# Editing an antibody Fv against a haloarchaeal DUF7344 protein

A helical glutamate sits in the middle of this site, flanked by other acidic side chains and patches of nonpolar surface. It belongs to the target, a DUF7344 domain-containing protein from Haloarculaceae. All structures and binding effects here are computed estimates, untested by experiment.

Target sequence: MERDDEGLTEDRIFTLLSMGRRRELLRAVDRLGGEATVGDVTNEIVTGEHGTDAGARARKTVYVSLHQTHLPRLVESGALVHDVHEKTVHLTERGDVLLAYLRFDPTAERAGLLSRVLRPGGRNRAK

Starting Fv: VH: EVQLQQSGTVLARPGTSVKMSCKASGYRFSVYSIHWVKQRPGQGLEWIGSILTYNGGTNYKQKFKGKAKLTAVTSASTAYMEVNSLTNEDSAVYYCTRSQRGSSLAYWGQGTLVTVSA VL: DIQMTQTTSSLSASLGDRVTIGCRASQDVKFLLNWYQQKPDGAVRLLIYYISQLQSGVPSRFSGSGSGTHFSLTISNLEQEDIGTYFCHQAFSGLQTFGSGTKLEIK

Predicted structure:
């Protein structure tokens, strides 16, 4: 794990943010207050993708993707801390910087802006 | 309730070191960073650095690299800062603080006064 | 390092006044801009995070605004307990910085 004094390099930031699921994971933890159970994060992502009527299969697919791939990658980068005993995830300072890039990423903003124009006031569904 | 209790006032001589403590309670110590902030008499707040207590990873403002050393003992829920080679410029109140959402510093210790004099 | 400038070092205002404290960053700090109050006894509390989000337990007469590099903290209906020094703080850089502070006195 990189534990150096200047945080993530720009190249590392864009690599971490290159996957839609990782962007959704970061956004979900933030919407839930900066700390949340992995289950609540899963539900938040599922609701954003499939609405409130999503079934158990959709939830399981998202949960597995988070546990096996995207959560470990963000934890290794130092962007999240995973408390395995409480099954919670917590944003770190590095995670907050990643979120700041998401709010001003031109690619994400164009997708999110188009969604807001087409359905004003609704949730951002960039994925 | 989140609380940060800092160690007491230190009177020190130039050229020595001081190690101060910040004992945390009311949350899981290992999941949040502890930040340290310096304030000289009549001056503003100056960020020194942070430690991610989960793995001991540190980040320092350039002027404090080699000057301050941040450590943490998770089993004691305590973060430490050691300041070496003390001079009069190190006379200050030192705060520990825990971040929250937005990297905002929501929980502050009461401060440790360090006075360096011959 | 990102420099945070609070041009006004001190302010004097009357009870009930509306006070605005400015803060300027040397480069874009995105949404990672926070405000703190330090009481005369040294106690520090967070007022505002994410530029404009009110911290729990902070009176609604405090508000924050701005974007990019220019930010403001506004205190409406000034009260005696608002005496203290106000600091902006950027957390976008891994090397965080505070503004120099603005001291607020009632009179």

Numbering is sequential along each chain, without antibody-specific conventions. The glutamate is target E93, and residues without a heavy-chain or light-chain label are the target's.

## Heavy-chain Y32G, S33Y and T58S

In CDR-H1, heavy-chain Y32 and S33 hydrogen-bond to target E35 and E93, respectively. Heavy-chain T58, in CDR-H2, grazes R3 and D5.

This variant shows far poorer predicted binding than the start. The glycine has no steady contact, the new tyrosine lies against T92 and E93, and the serine skims D4. Losing the hydrogen bonds to both glutamates is a plausible cause.

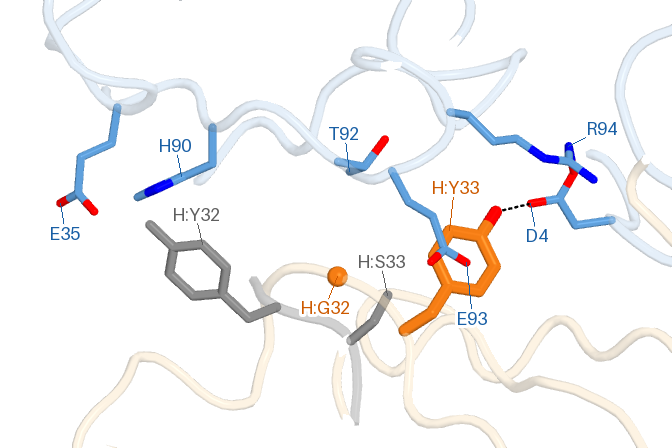
Heavy-chain S33Y and Y32G near target E35, T92 and E93, with old side chains gray, new ones orange and target residues blue. Only one of the repeated predictions is pictured each time, with dashes for its possible hydrogen bonds; the text goes by what most predictions agree on, which may be fewer bonds.

## Heavy-chain S33T and S103T, light-chain L95I

Heavy-chain S33 bonds to target E93, while heavy-chain S103 in CDR-H3 hydrogen-bonds to D96 through backbone and side chain. Light-chain L95 brushes D5.

The way I see it, these edits are a predicted loss for binding. The pose shifts, neither threonine keeps its serine's hydrogen bonds, and the isoleucine has no lasting contact. The added methyl groups may make the hydroxyls harder to aim.

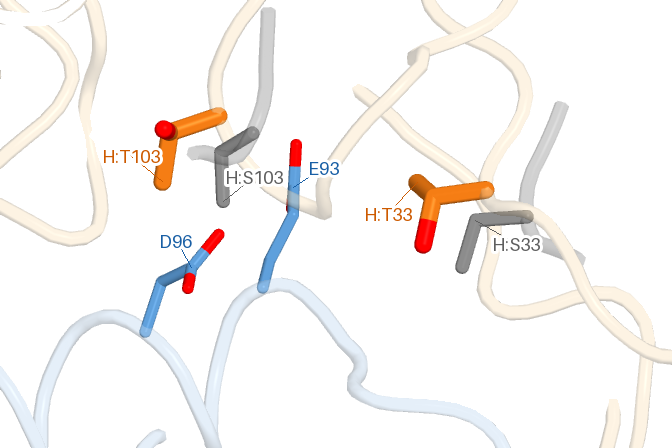
Heavy-chain S103T and S33T beside target E93 and D96.

## Heavy-chain T58V and R101Y

Heavy-chain T58 sits at the fringe, whereas heavy-chain R101 in CDR-H3 salt-bridges target D30 and bonds to its backbone.

The modeled affinity conferred by this pair trails that of the running best. The valine gains a backbone hydrogen bond with D5, but the tyrosine merely rests on G33 and G34. I suspect the missing positive charge matters on so acidic a surface.

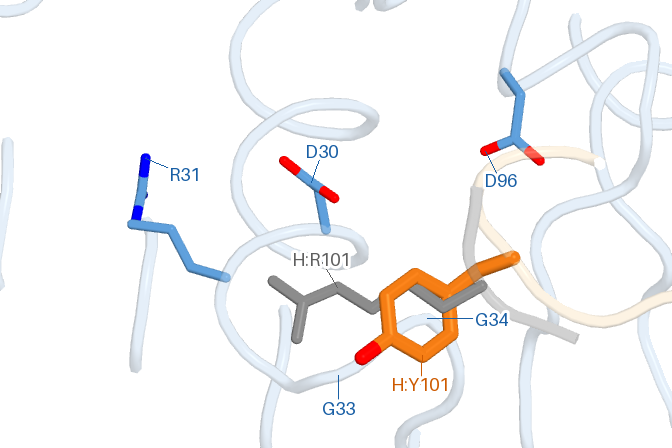
Heavy-chain R101Y near target D30, G33 and G34.

## Heavy-chain R28K and L52F

Heavy-chain R28 in CDR-H1 salt-bridges target D83 and leans on E86. Heavy-chain L52 in CDR-H2 covers V81 and T92.

Under these edits, predicted affinity goes up, and both carry forward. Lysine keeps the salt bridge while giving up E86, and phenylalanine meets the same partners as leucine. The larger ring may cover that patch better, although neither edit is tested alone.

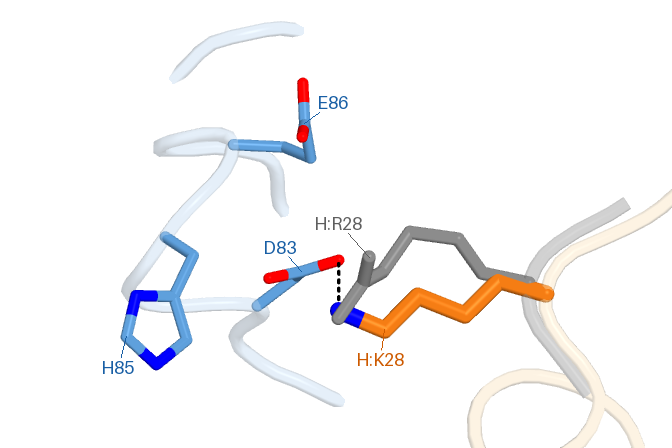
Heavy-chain R28K beside target D83 and E86.

## Heavy-chain S30M and G57N

Heavy-chain S30 only just reaches target V81, and heavy-chain G57 only just reaches R3.

The variant shows poorer computed binding. Methionine settles against V81 while asparagine stays peripheral, but heavy-chain H35 and R101 lose packing on E93 and D30. An extra contact at the edge may not repay disturbance elsewhere.

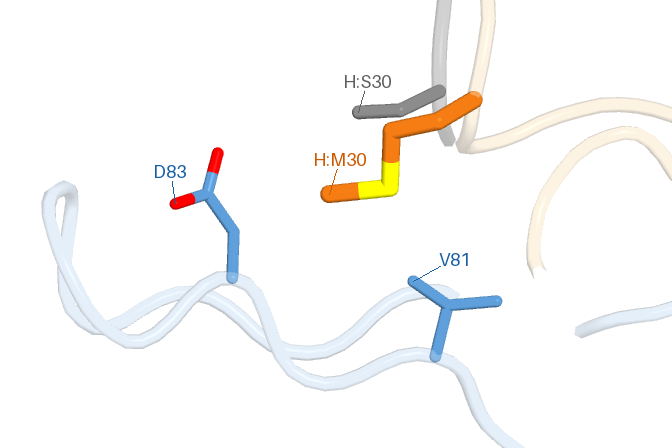
Heavy-chain S30M near target V81 and D83.

## Light-chain D28F and L95R

In the running best, neither light-chain D28 in CDR-L1 nor light-chain L95 in CDR-L3 holds a steady contact.

I read this pair as roughly a non-event for predicted binding, and it is not kept. The phenylalanine finds no partner, while the arginine salt-bridges target D5. An ion pair on a probably exposed loop may barely cover the cost of displacing water.

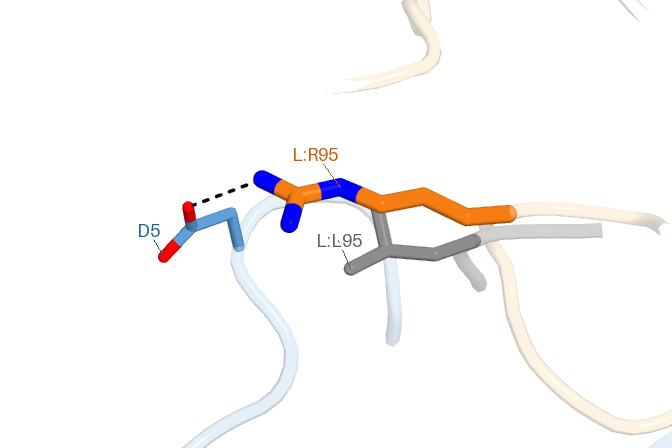
Light-chain L95R beside target D5.

## Heavy-chain Y54H, light-chain L32F and G94N

Heavy-chain Y54 rests on target V81, and light-chain L32 fits against helical D96, V97 and A100. Light-chain G94 has no regular partner.

The expected affinity falls short of the running best's. Histidine retains V81, phenylalanine meets V97 and Y101, and asparagine stays uninvolved. The pose moves, breaking heavy-chain hydrogen bonds to E35 and E93, perhaps because the bulkier ring pushes against the helix.

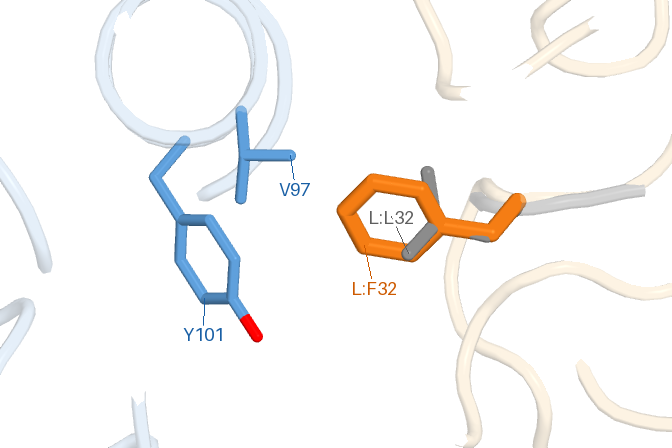
Light-chain L32F near target V97 and Y101, with the old binder laid onto the new pose.

## Heavy-chain H35Q, Q100Y and G102N

Heavy-chain H35 hydrogen-bonds to target E93 and packs against it. In CDR-H3, heavy-chain Q100 brushes D96 and heavy-chain G102 bonds to it through the backbone.

With these edits, predicted affinity drops steeply. Glutamine hardly reaches E93, while the other positions keep similar D96 contacts. The pose shifts and loosens at D30, E35 and D83. Crowding in CDR-H3 could add to the loss at E93.

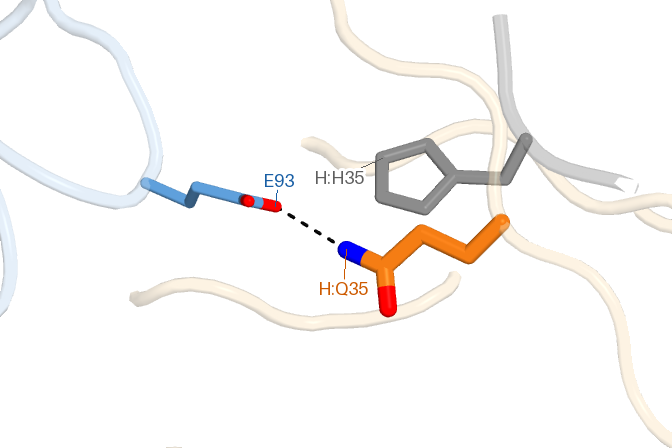
Heavy-chain H35Q beside target E93.

## Heavy-chain S33A and Y54F, light-chain A91G

Heavy-chain S33 bonds to target E93, heavy-chain Y54 lies on V81, and light-chain A91 skims V97.

This variant shows weaker modeled binding. Phenylalanine and glycine preserve the old contacts, but alanine has no hydroxyl to offer E93, and heavy-chain R101 loosens from D30. Every replacement of this serine sacrifices its hydrogen bond, which suggests it matters, though other edits always come along.

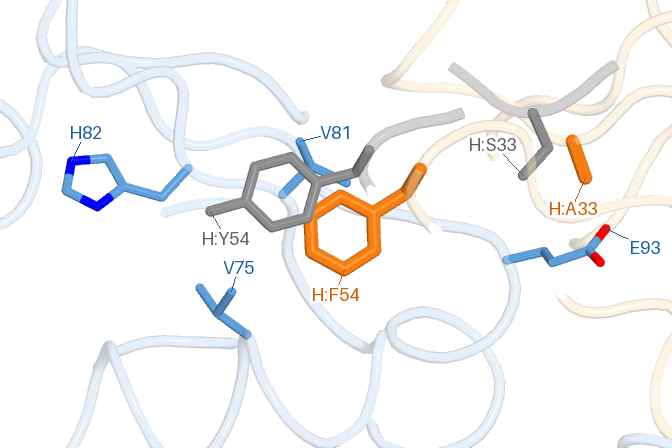
Heavy-chain Y54F and S33A near target V81 and E93.

## Heavy-chain V31R and N55V

Heavy-chain V31 packs against the target's strand residues V81 and H90. Heavy-chain N55 barely reaches M1.

To my eye, this is a predicted setback for binding. Arginine contacts H90, including through a backbone hydrogen bond, but leaves V81, and the new valine only skims V75, E76 and G78. In the shifted pose, heavy-chain F52 also leaves V81. A long, charged side chain probably suits this patch poorly.

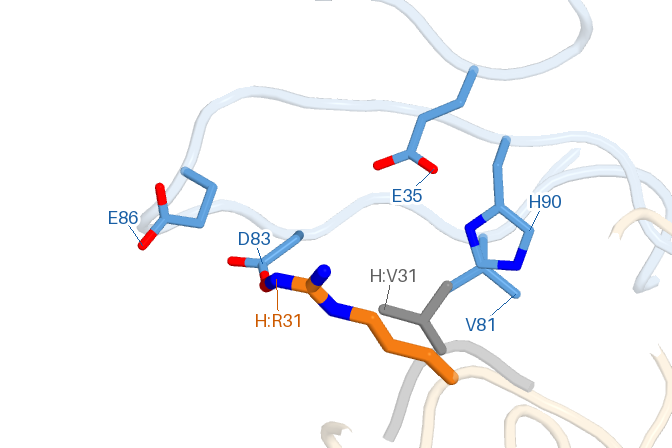
Heavy-chain V31R near target V81, D83 and H90.

## Heavy-chain S103D, light-chain L95F

Heavy-chain S103 hydrogen-bonds to target D96, while light-chain L95 has no stable contact.

The computed affinity lags far behind that of the running best. No reliable pose emerges, so new contacts cannot be assigned. Repulsion is my guess, since the edit would put a carboxylate beside E93 and D96.

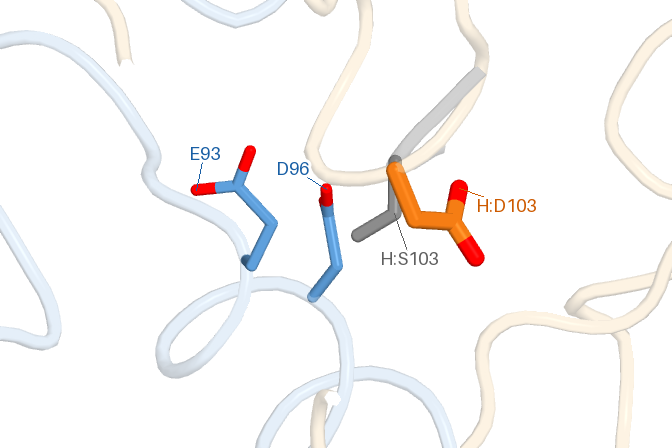
Heavy-chain S103D near target E93 and D96, with the variant laid onto the earlier design's pose.

## Heavy-chain V31I, Q100G and S103L

Heavy-chain V31 covers target V81 and H90, heavy-chain Q100 grazes D96, and heavy-chain S103 bonds to D96.

Under these edits, predicted affinity rises, making this the running best. The pose shifts: isoleucine meets H90 and T92, glycine skims E93, and leucine nestles against E93, R94 and V97. Heavy-chain Y32 and H35 lose their hydrogen bonds to E35 and E93, so those bonds are evidently dispensable here. Leucine may compensate with nonpolar reach that threonine and aspartate lack, perhaps helped by the room glycine leaves.

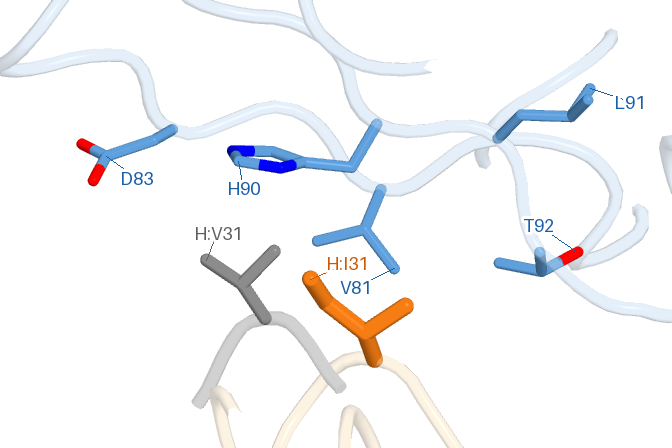
Heavy-chain V31I near target V81, H90 and T92.

## Heavy-chain I31V and S99G

Heavy-chain I31 touches target H90 and T92. Heavy-chain S99, at the base of CDR-H3, hydrogen-bonds to E93 and packs against it.

The variant shows better predicted binding, and both edits stay. The restored valine adds V81 to those contacts, and heavy-chain K28 regains packing on D83. Glycine gives up the E93 bond, so the gain may come from closer seating with smaller side chains.

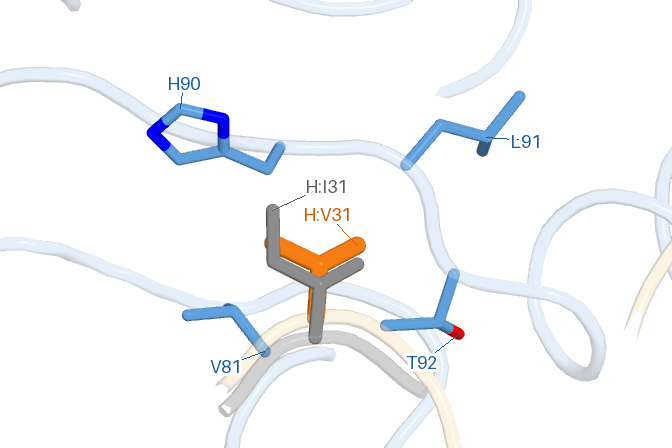
Heavy-chain I31V near target V81, H90 and T92.

## Heavy-chain Y32R and T58R

Heavy-chain Y32 now only brushes target L91 and E93. Heavy-chain T58 makes backbone hydrogen bonds with R3 and D5.

As I see it, this pair is a large predicted loss for binding. The arginines salt-bridge D96 and E2, respectively, but the pose moves. Heavy-chain V31 loses T92, heavy-chain F52 loses G78, and heavy-chain S33 loses its backbone bond to E93. The new ion pairs seem to come at the expense of fit.

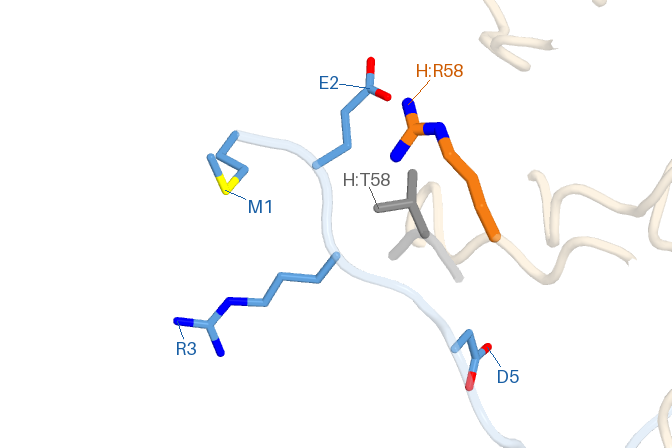
Heavy-chain T58R near target E2, R3 and D5.

## What the target wants from a binder

The best design carries heavy-chain R28K, L52F, S99G, Q100G and S103L, with the light chain unchanged. It is predicted to bind far better than the start, with a confidently modeled interface.

Final Fv: VH: EVQLQQSGTVLARPGTSVKMSCKASGYKFSVYSIHWVKQRPGQGLEWIGSIFTYNGGTNYKQKFKGKAKLTAVTSASTAYMEVNSLTNEDSAVYYCTRGGRGLSLAYWGQGTLVTVSA VL: DIQMTQTTSSLSASLGDRVTIGCRASQDVKFLLNWYQQKPDGAVRLLIYYISQLQSGVPSRFSGSGSGTHFSLTISNLEQEDIGTYFCHQAFSGLQTFGSGTKLEIK

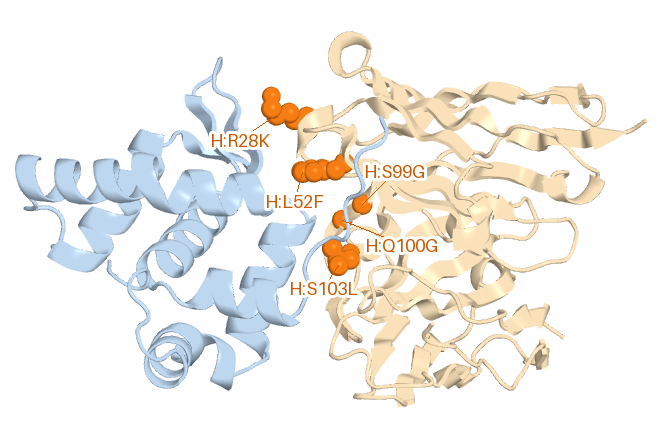
The whole final complex, with the target pale blue, the binder pale orange and side chains that differ from the start as orange spheres.

The predictions favor a small hydrogen-bond donor, heavy-chain S33, at target E93, with heavy-chain L103 packed alongside and glycines at heavy-chain 99 and 100. Around V81, they favor compact heavy-chain V31 and aromatic heavy-chain F52 and Y54. Positive heavy-chain K28 and R101 pair with D83 and D96, while heavy-chain T58 bonds to the backbone of R3 and D5.

Light-chain aromatics complete the modeled interface: light-chain F31 and Y50 cover A100 and F104, the tyrosine also bonds to D96, and light-chain F92 meets E10.

Although edits are only tested in groups, the predictions argue against an acid at heavy-chain 103, replacing heavy-chain S33 or R101, and changing heavy-chain Y32 and T58 together. Even on this acidic site, they favor a close fit over added arginines.